Client: The target is an IrrE N-terminal-like domain-containing protein from a viral metagenome.

Target sequence: MIKKTKKWDIRCPKKLKEMFPKEERRGYYYKVNNNTALKIVKILSKEYGIKPPKIAKIERNIGANAMYDFNTKTIFLYSRNHMKSVFHEFYHHLDNMTNRKYDSDDRSGGDTSLAWQFADLMWEKFTEK

Starting minibinder: MLTPDEIEDLEDAKALVELTKKMINDPKVDYLKITLPDPENSTKYIIPSLAPYIKSVRQTDDGVEIVYKPYPNQ

Computed backbone of the complex, before any changes:
Amino acid sequence: MIKKTKKWDIRCPKKLKEMFPKEERRGYYYKVNNNTALKIVKILSKEYGIKPPKIAKIERNIGANAMYDFNTKTIFLYSRNHMKSVFHEFYHHLDNMTNRKYDSDDRSGGDTSLAWQFADLMWEKFTEK
Amino acid sequence: MLTPDEIEDLEDAKALVELTKKMINDPKVDYLKITLPDPENSTKYIIPSLAPYIKSVRQTDDGVEIVYKPYPNQ
């Protein structure tokens, strides 16, 4: 059972679904490039009423994973990433922009499990219909 | 006088410079490549304090690509 966060009604914006053919949304594993990731986070940011994060692709000889840096408000993508990873890092940005100090009800800023729950729920809605 | 958005952008750019320096100065790193799809963000990485580390800057399909190399013995 996928738990929704108390603060966020998970809705996949229509504009996000319009970027992708319906058959690609269902049953397919999605990798996105930098430009697509930028479009995704801009659409999501408008939906949630926040300033969009920066997107940067990072490559090094020692490897890297997707990450969100709180201070630079930047989502770093290692290479082509699964769209769910973009949703995951966007959750960290959403939390950073709205819940910085945490009230007692939401400790989700750094909580990886809540970021994955957001990503899973958003992916479910993205792949519906 | 700077607007609140301009102040935030300046602070973000300063943090980005410091993060980039940390990544370059990791002794296991031979190169660092950062690609920025938003042109408004790319100018924040091309500043004098990072210039000695920049090997190349070019346009790509994914955005502005900046390659940094370690510069340990300046």

Consultant: All the structures and outcomes we discuss are computed predictions, not laboratory measurements.

Client: What does A15→L do in the binder's first helix?

Consultant: Computed binding goes down. The alanine only grazes target N71 and T72. Leucine rests against N71, but salt bridges along the helix disappear: binder E8 and D12 lose target K73, and binder D9 loses target K51. The extra bulk may nudge the helix away from those lysines.

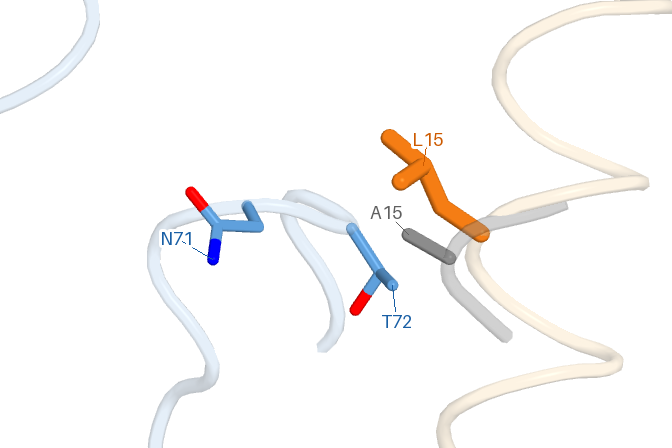
A15→L is shown beside target N71 and T72, with the old side chain gray, the new one orange and target residues blue. Dashes in these pictures mark polar contacts in a single prediction; the text counts only contacts that most of the models share.

Client: What about L32→R, in the first strand?

Consultant: The calculation strongly disfavors it. Leucine lies against target I58 and R60, whereas the arginine variant cannot be placed reliably on the target. A likely reason is that it trades a hydrophobic contact for a positive charge next to the target's own arginine.

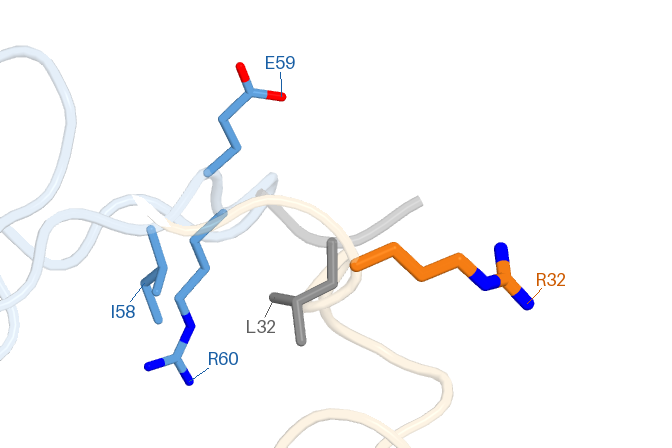
L32→R is shown with target I58, E59 and R60.

Client: Back in the first helix, how does L16→F fare?

Consultant: Computed binding goes up sharply, and this variant becomes the parent sequence, the basis for further mutations and comparisons. Leucine contacts target T72; phenylalanine keeps that contact and also reaches A56 and F76. Its broad, nonpolar ring appears to fill this patch better. Nearby, binder A15 settles against target T72, binder D9 gains a salt bridge to target K54, and binder D5 gains a backbone hydrogen bond with target K51.

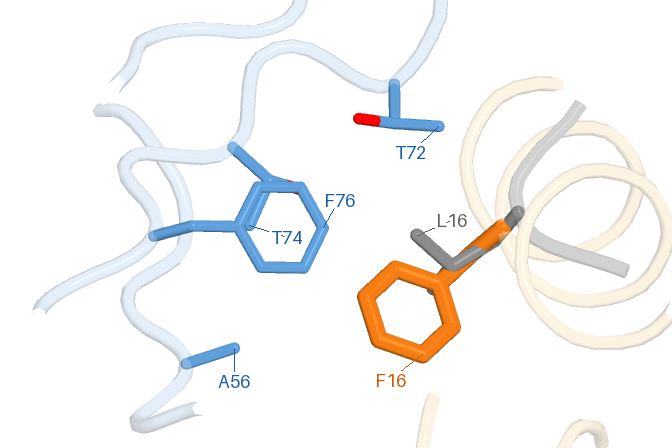
L16→F appears among target A56, T72, T74 and F76.

Client: And F16→H at the same position?

Consultant: That sends computed binding far down, so phenylalanine stays. Histidine holds on to target T72 but loses A56 and F76, and binder E8 and D9 lose salt bridges to target K73 and K51, respectively. A ring alone seems insufficient. Histidine is smaller and more polar, and together with leucine it suggests that this site rewards both size and hydrophobicity.

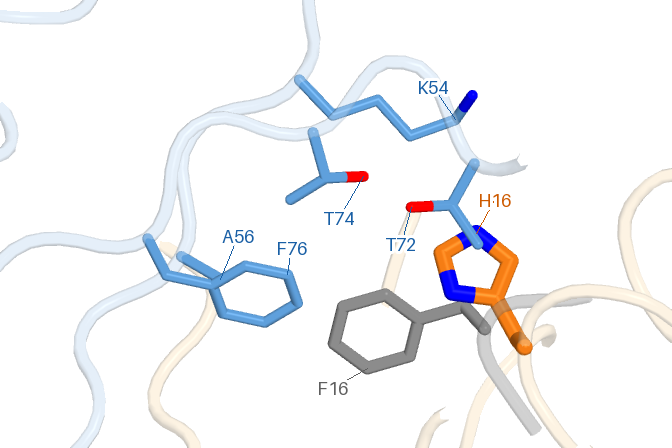
F16→H is shown with target K54, A56, T72, T74 and F76.

Client: What happens with Y31→E, in the loop before the first strand?

Consultant: It is disfavored by the calculation. Tyrosine lies along target E59 and R60 and makes a backbone hydrogen bond with N61, while glutamate finds no lasting contact. Binder K28 and D30 also lose their backbone hydrogen bonds to target N61. A new salt bridge between binder D26 and target R60 apparently cannot make up for the loosened loop.

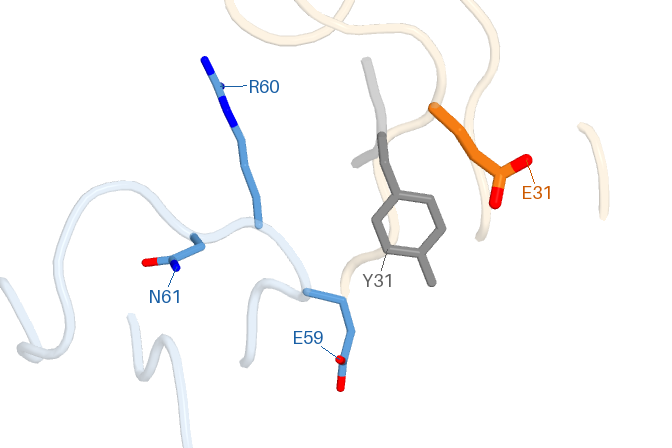
Y31→E is drawn next to target E59, R60 and N61.

Client: Next door, D30→K reverses a charge. What is the result?

Consultant: Computed binding goes up, and K30 joins F16 in the parent sequence. The local contacts don't explain why, since either residue touches target N61 and makes a backbone hydrogen bond with it. Farther off, binder L19 gains contact with target T72, while binder D9 loses its salt bridge to target K54.

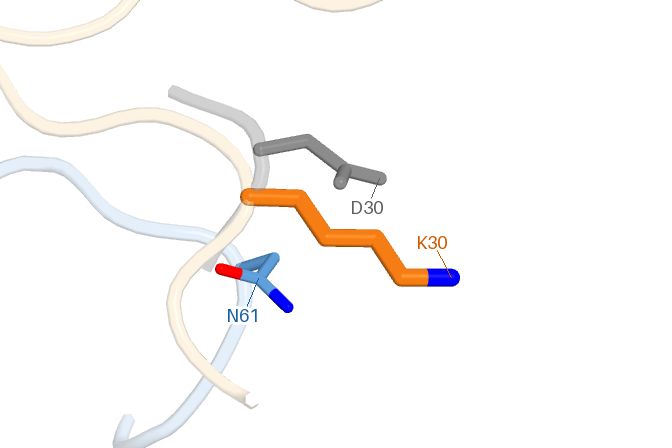
D30→K is shown beside target N61.

Client: How about P37→L, in the loop after the first strand?

Consultant: Computed binding is essentially unchanged, and the parent sequence keeps proline. Proline nestles against target N34, L38 and I55; leucine covers the same residues and adds N35. Contacts elsewhere are both gained and lost. Either nonpolar side chain seems able to serve this patch.

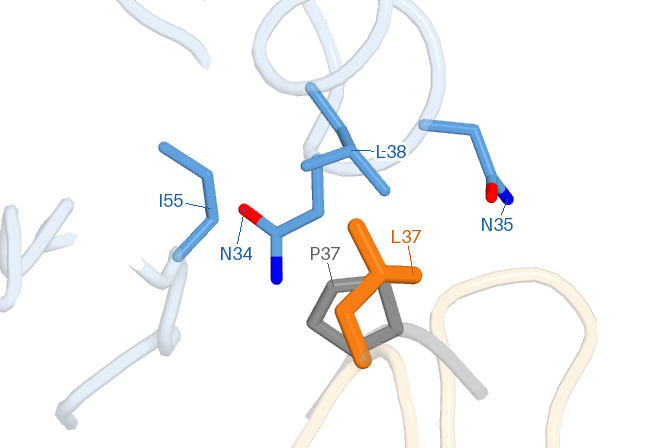
P37→L appears with target N34, N35, L38 and I55.

Client: And L36→P, within that strand?

Consultant: This mutation is heavily disfavored. Leucine touches target A56, and with proline the model finds no dependable binding arrangement. The neighboring binder residues K33 and T35 pair backbone to backbone with target E59 and K57. Proline lacks an amide hydrogen and restricts backbone shape, so it plausibly distorts the strand that makes this pairing.

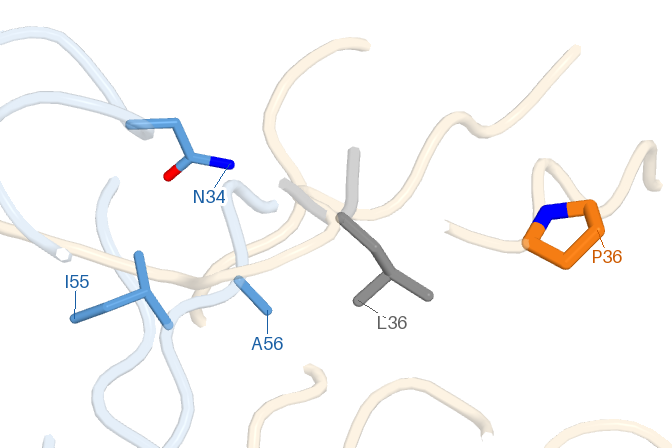
The L36→P variant is laid onto the parent's pose, near target N34, I55 and A56.

Client: What does R58→K do in the binder's second strand?

Consultant: Computed binding goes down, although the charge is conserved. Neither side chain has a persistent contact with the target. At the interface, binder Y31 merely exchanges its packing against target N61 for a backbone hydrogen bond, so the contacts offer no clear explanation.

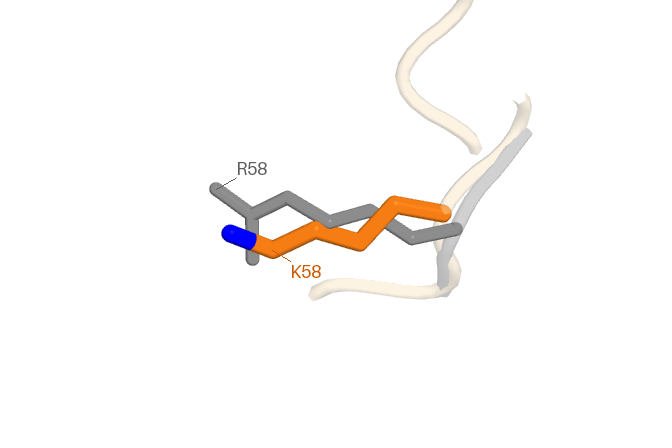
R58→K is shown with no target residue close enough to draw.

Client: What about D12→L, in the first helix?

Consultant: The calculation disfavors it by a wide margin. Aspartate forms salt bridges with target K54 and K73, while the leucine variant has no trustworthy docked position. A greasy side chain is probably a poor match for this charged surface.

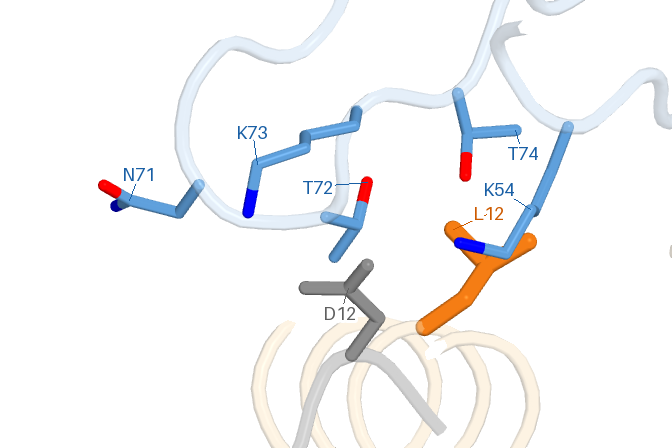
The D12→L variant is overlaid on the parent's pose, with target K54, N71, T72, K73 and T74.

Client: How does P48→D, in the second helix, come out?

Consultant: The calculation has no real preference, so the mutation is not carried forward. Neither residue engages the target steadily. Binder Y31 gains a backbone hydrogen bond with target N61, and binder L36 loses contact with target A56, with no evident net effect.

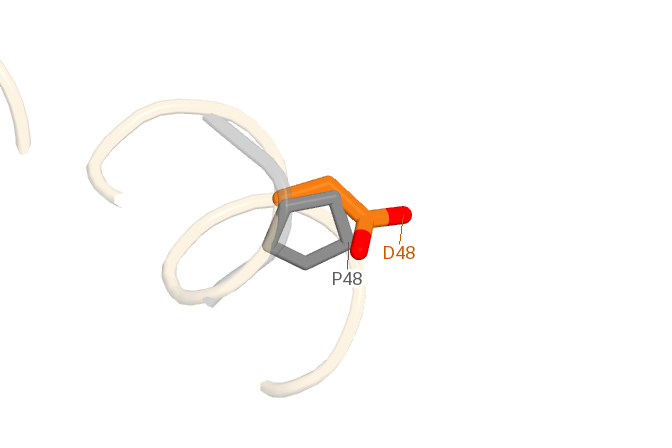
P48→D is shown with no target residue within drawing range.

Client: Returning to the binder's tyrosine, what does Y31→L give?

Consultant: A large drop in computed binding. In the current parent, tyrosine spreads across target E59, R60 and N61, but leucine makes only a backbone hydrogen bond with N61. Binder F16 also loses target A56, and binder D62 loses its hydrogen bond to the backbone of target N35. Hydrophobicity alone apparently cannot replace the long, flat tyrosine side chain.

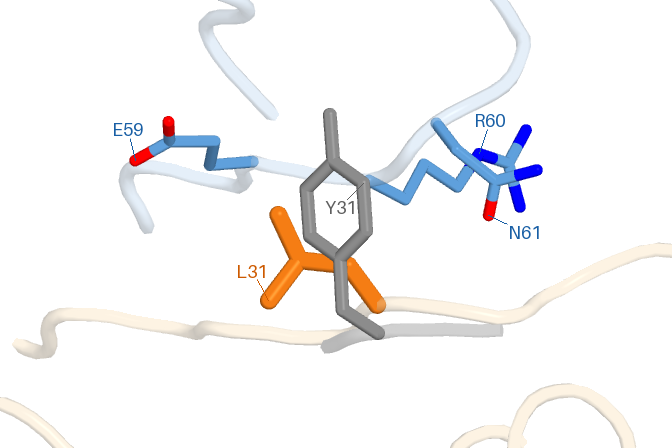
Y31→L is drawn beside target E59, R60 and N61.

Client: And D12→Q, back in the first helix?

Consultant: Computed binding stays about level, and aspartate remains in the parent sequence. Glutamine gives up the salt bridges to target K54 and K73 but still leans against K73. This refines the leucine result: the negative charge seems dispensable, provided the side chain is polar enough to sit among the lysines.

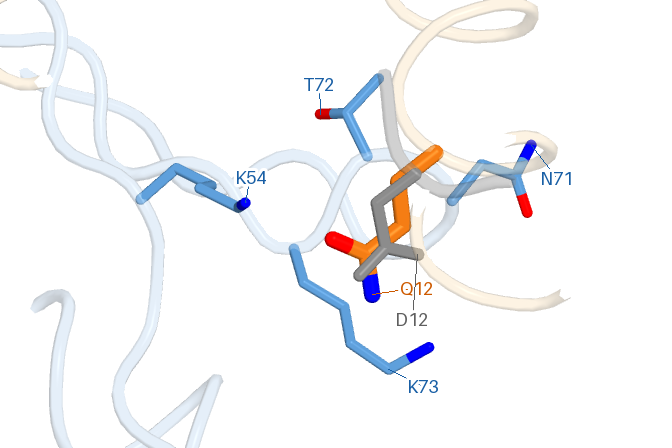
D12→Q appears with target K54, N71, T72 and K73.

Client: What does I34→K do in the first strand?

Consultant: It is strongly disfavored. Isoleucine only brushes target A56, K57 and I58, yet the lysine variant yields no reliable complex. Lost direct contact hardly accounts for that. Isoleucine suits strands and may support the binder's hydrophobic core, where a charge would be costly; repulsion from target K57 is another possibility.

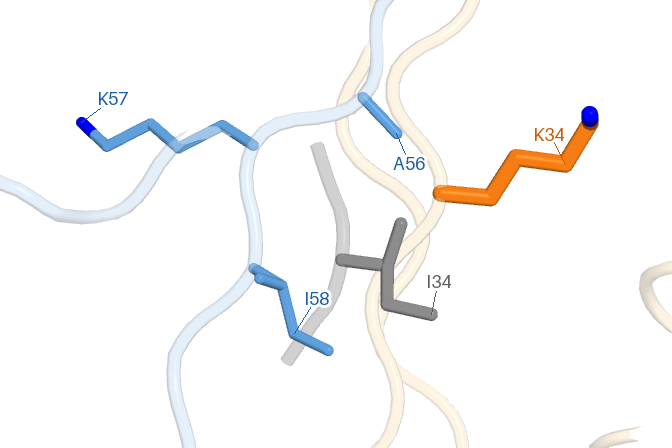
The I34→K variant is superimposed on the parent's pose, beside target A56, K57 and I58.

Client: How does Y31→Q compare with the parent?

Consultant: Computed binding goes down steeply. Glutamine only skims target E59 and R60, where tyrosine lies firmly, and binder K30 stops packing against target N61. Since a neutral polar residue falls short as glutamate and leucine do, the aromatic ring is probably what matters.

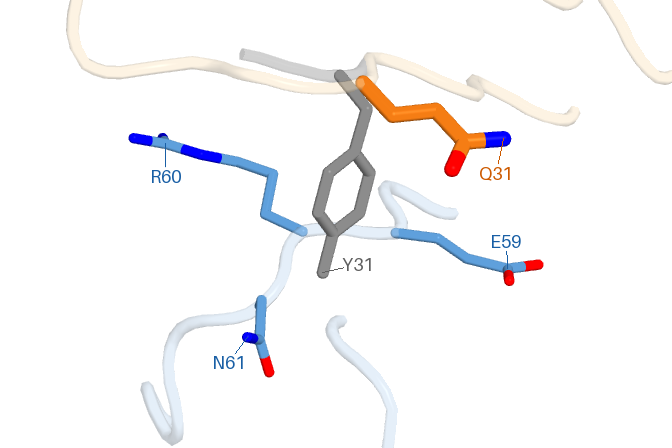
Y31→Q is shown with target E59, R60 and N61.

Client: What about D62→M, in the loop after the second strand?

Consultant: The calculation disfavors it markedly. Aspartate sits against target N33 and N34, hydrogen-bonds to the backbone of N34 and N35, and forms a salt bridge with K57. Methionine touches N34 and N35 but makes none of those polar interactions. The site seems suited to a compact carboxylate, which can accept backbone hydrogen bonds while pairing with a lysine.

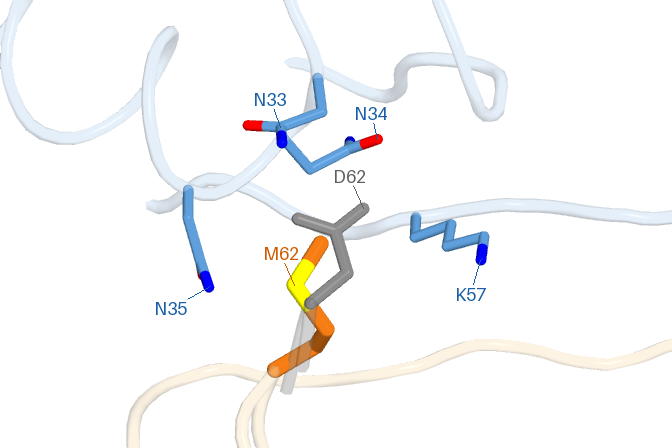
D62→M appears among target N33, N34, N35 and K57.

Client: And Y31→E, now that the parent sequence carries K30?

Consultant: Computed binding goes down again, this time by a large amount. Glutamate replaces tyrosine's contacts with target E59, R60 and N61 with nothing stable, and binder K28 and K30 both let go of target N61. As before, the surrounding loop appears to depend on the tyrosine to stay seated.

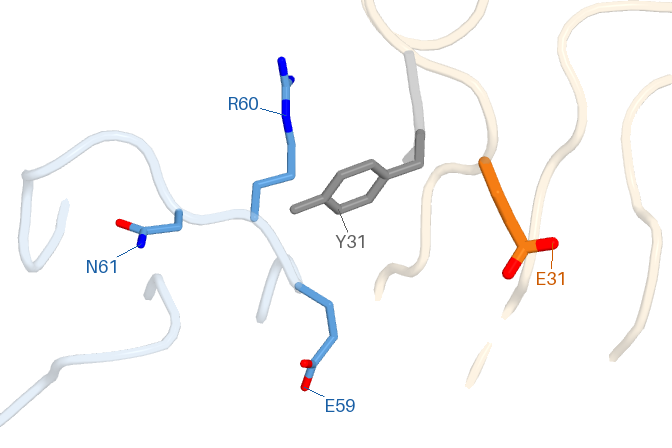
Y31→E is shown alongside target E59, R60 and N61.

Client: Which design comes out best overall?

Consultant: The variant carrying L16→F/D30→K. Its computed binding is far above that of the starting design, and its interface is predicted with confidence.

Final sequence: MLTPDEIEDLEDAKAFVELTKKMINDPKVKYLKITLPDPENSTKYIIPSLAPYIKSVRQTDDGVEIVYKPYPNQ

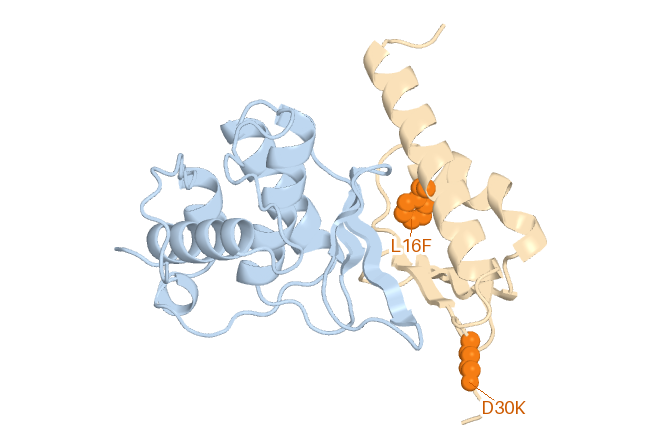
The whole final complex is shown with the target pale blue, the binder pale orange and the L16→F/D30→K side chains as orange spheres.

Client: So what does this target want from a binder?

Consultant: The predictions favor a large hydrophobic ring at binder position 16, against target A56, T72, T74 and F76, with binder L19 and M23 continuing the nonpolar face. On the same helix, small alanine is preferred to leucine at position 15. Binder E8 and D9 meet target K51, and position 12 suits a polar residue, either aspartate or glutamine.

They also favor an intact first strand paired with the backbone of target K57 and E59, with hydrophobic residues at binder positions 32, 34 and 36. In the binder's loops, the preferences are tyrosine at 31, lysine over aspartate at 30 for reasons the contacts leave open, and aspartate at 62, while 37 accepts proline or leucine.

The changes to avoid, by these predictions, are positive charge at binder position 32 or 34, proline at 36, histidine at 16, a nonpolar residue at 12 or 62, and loss of the aromatic ring at 31.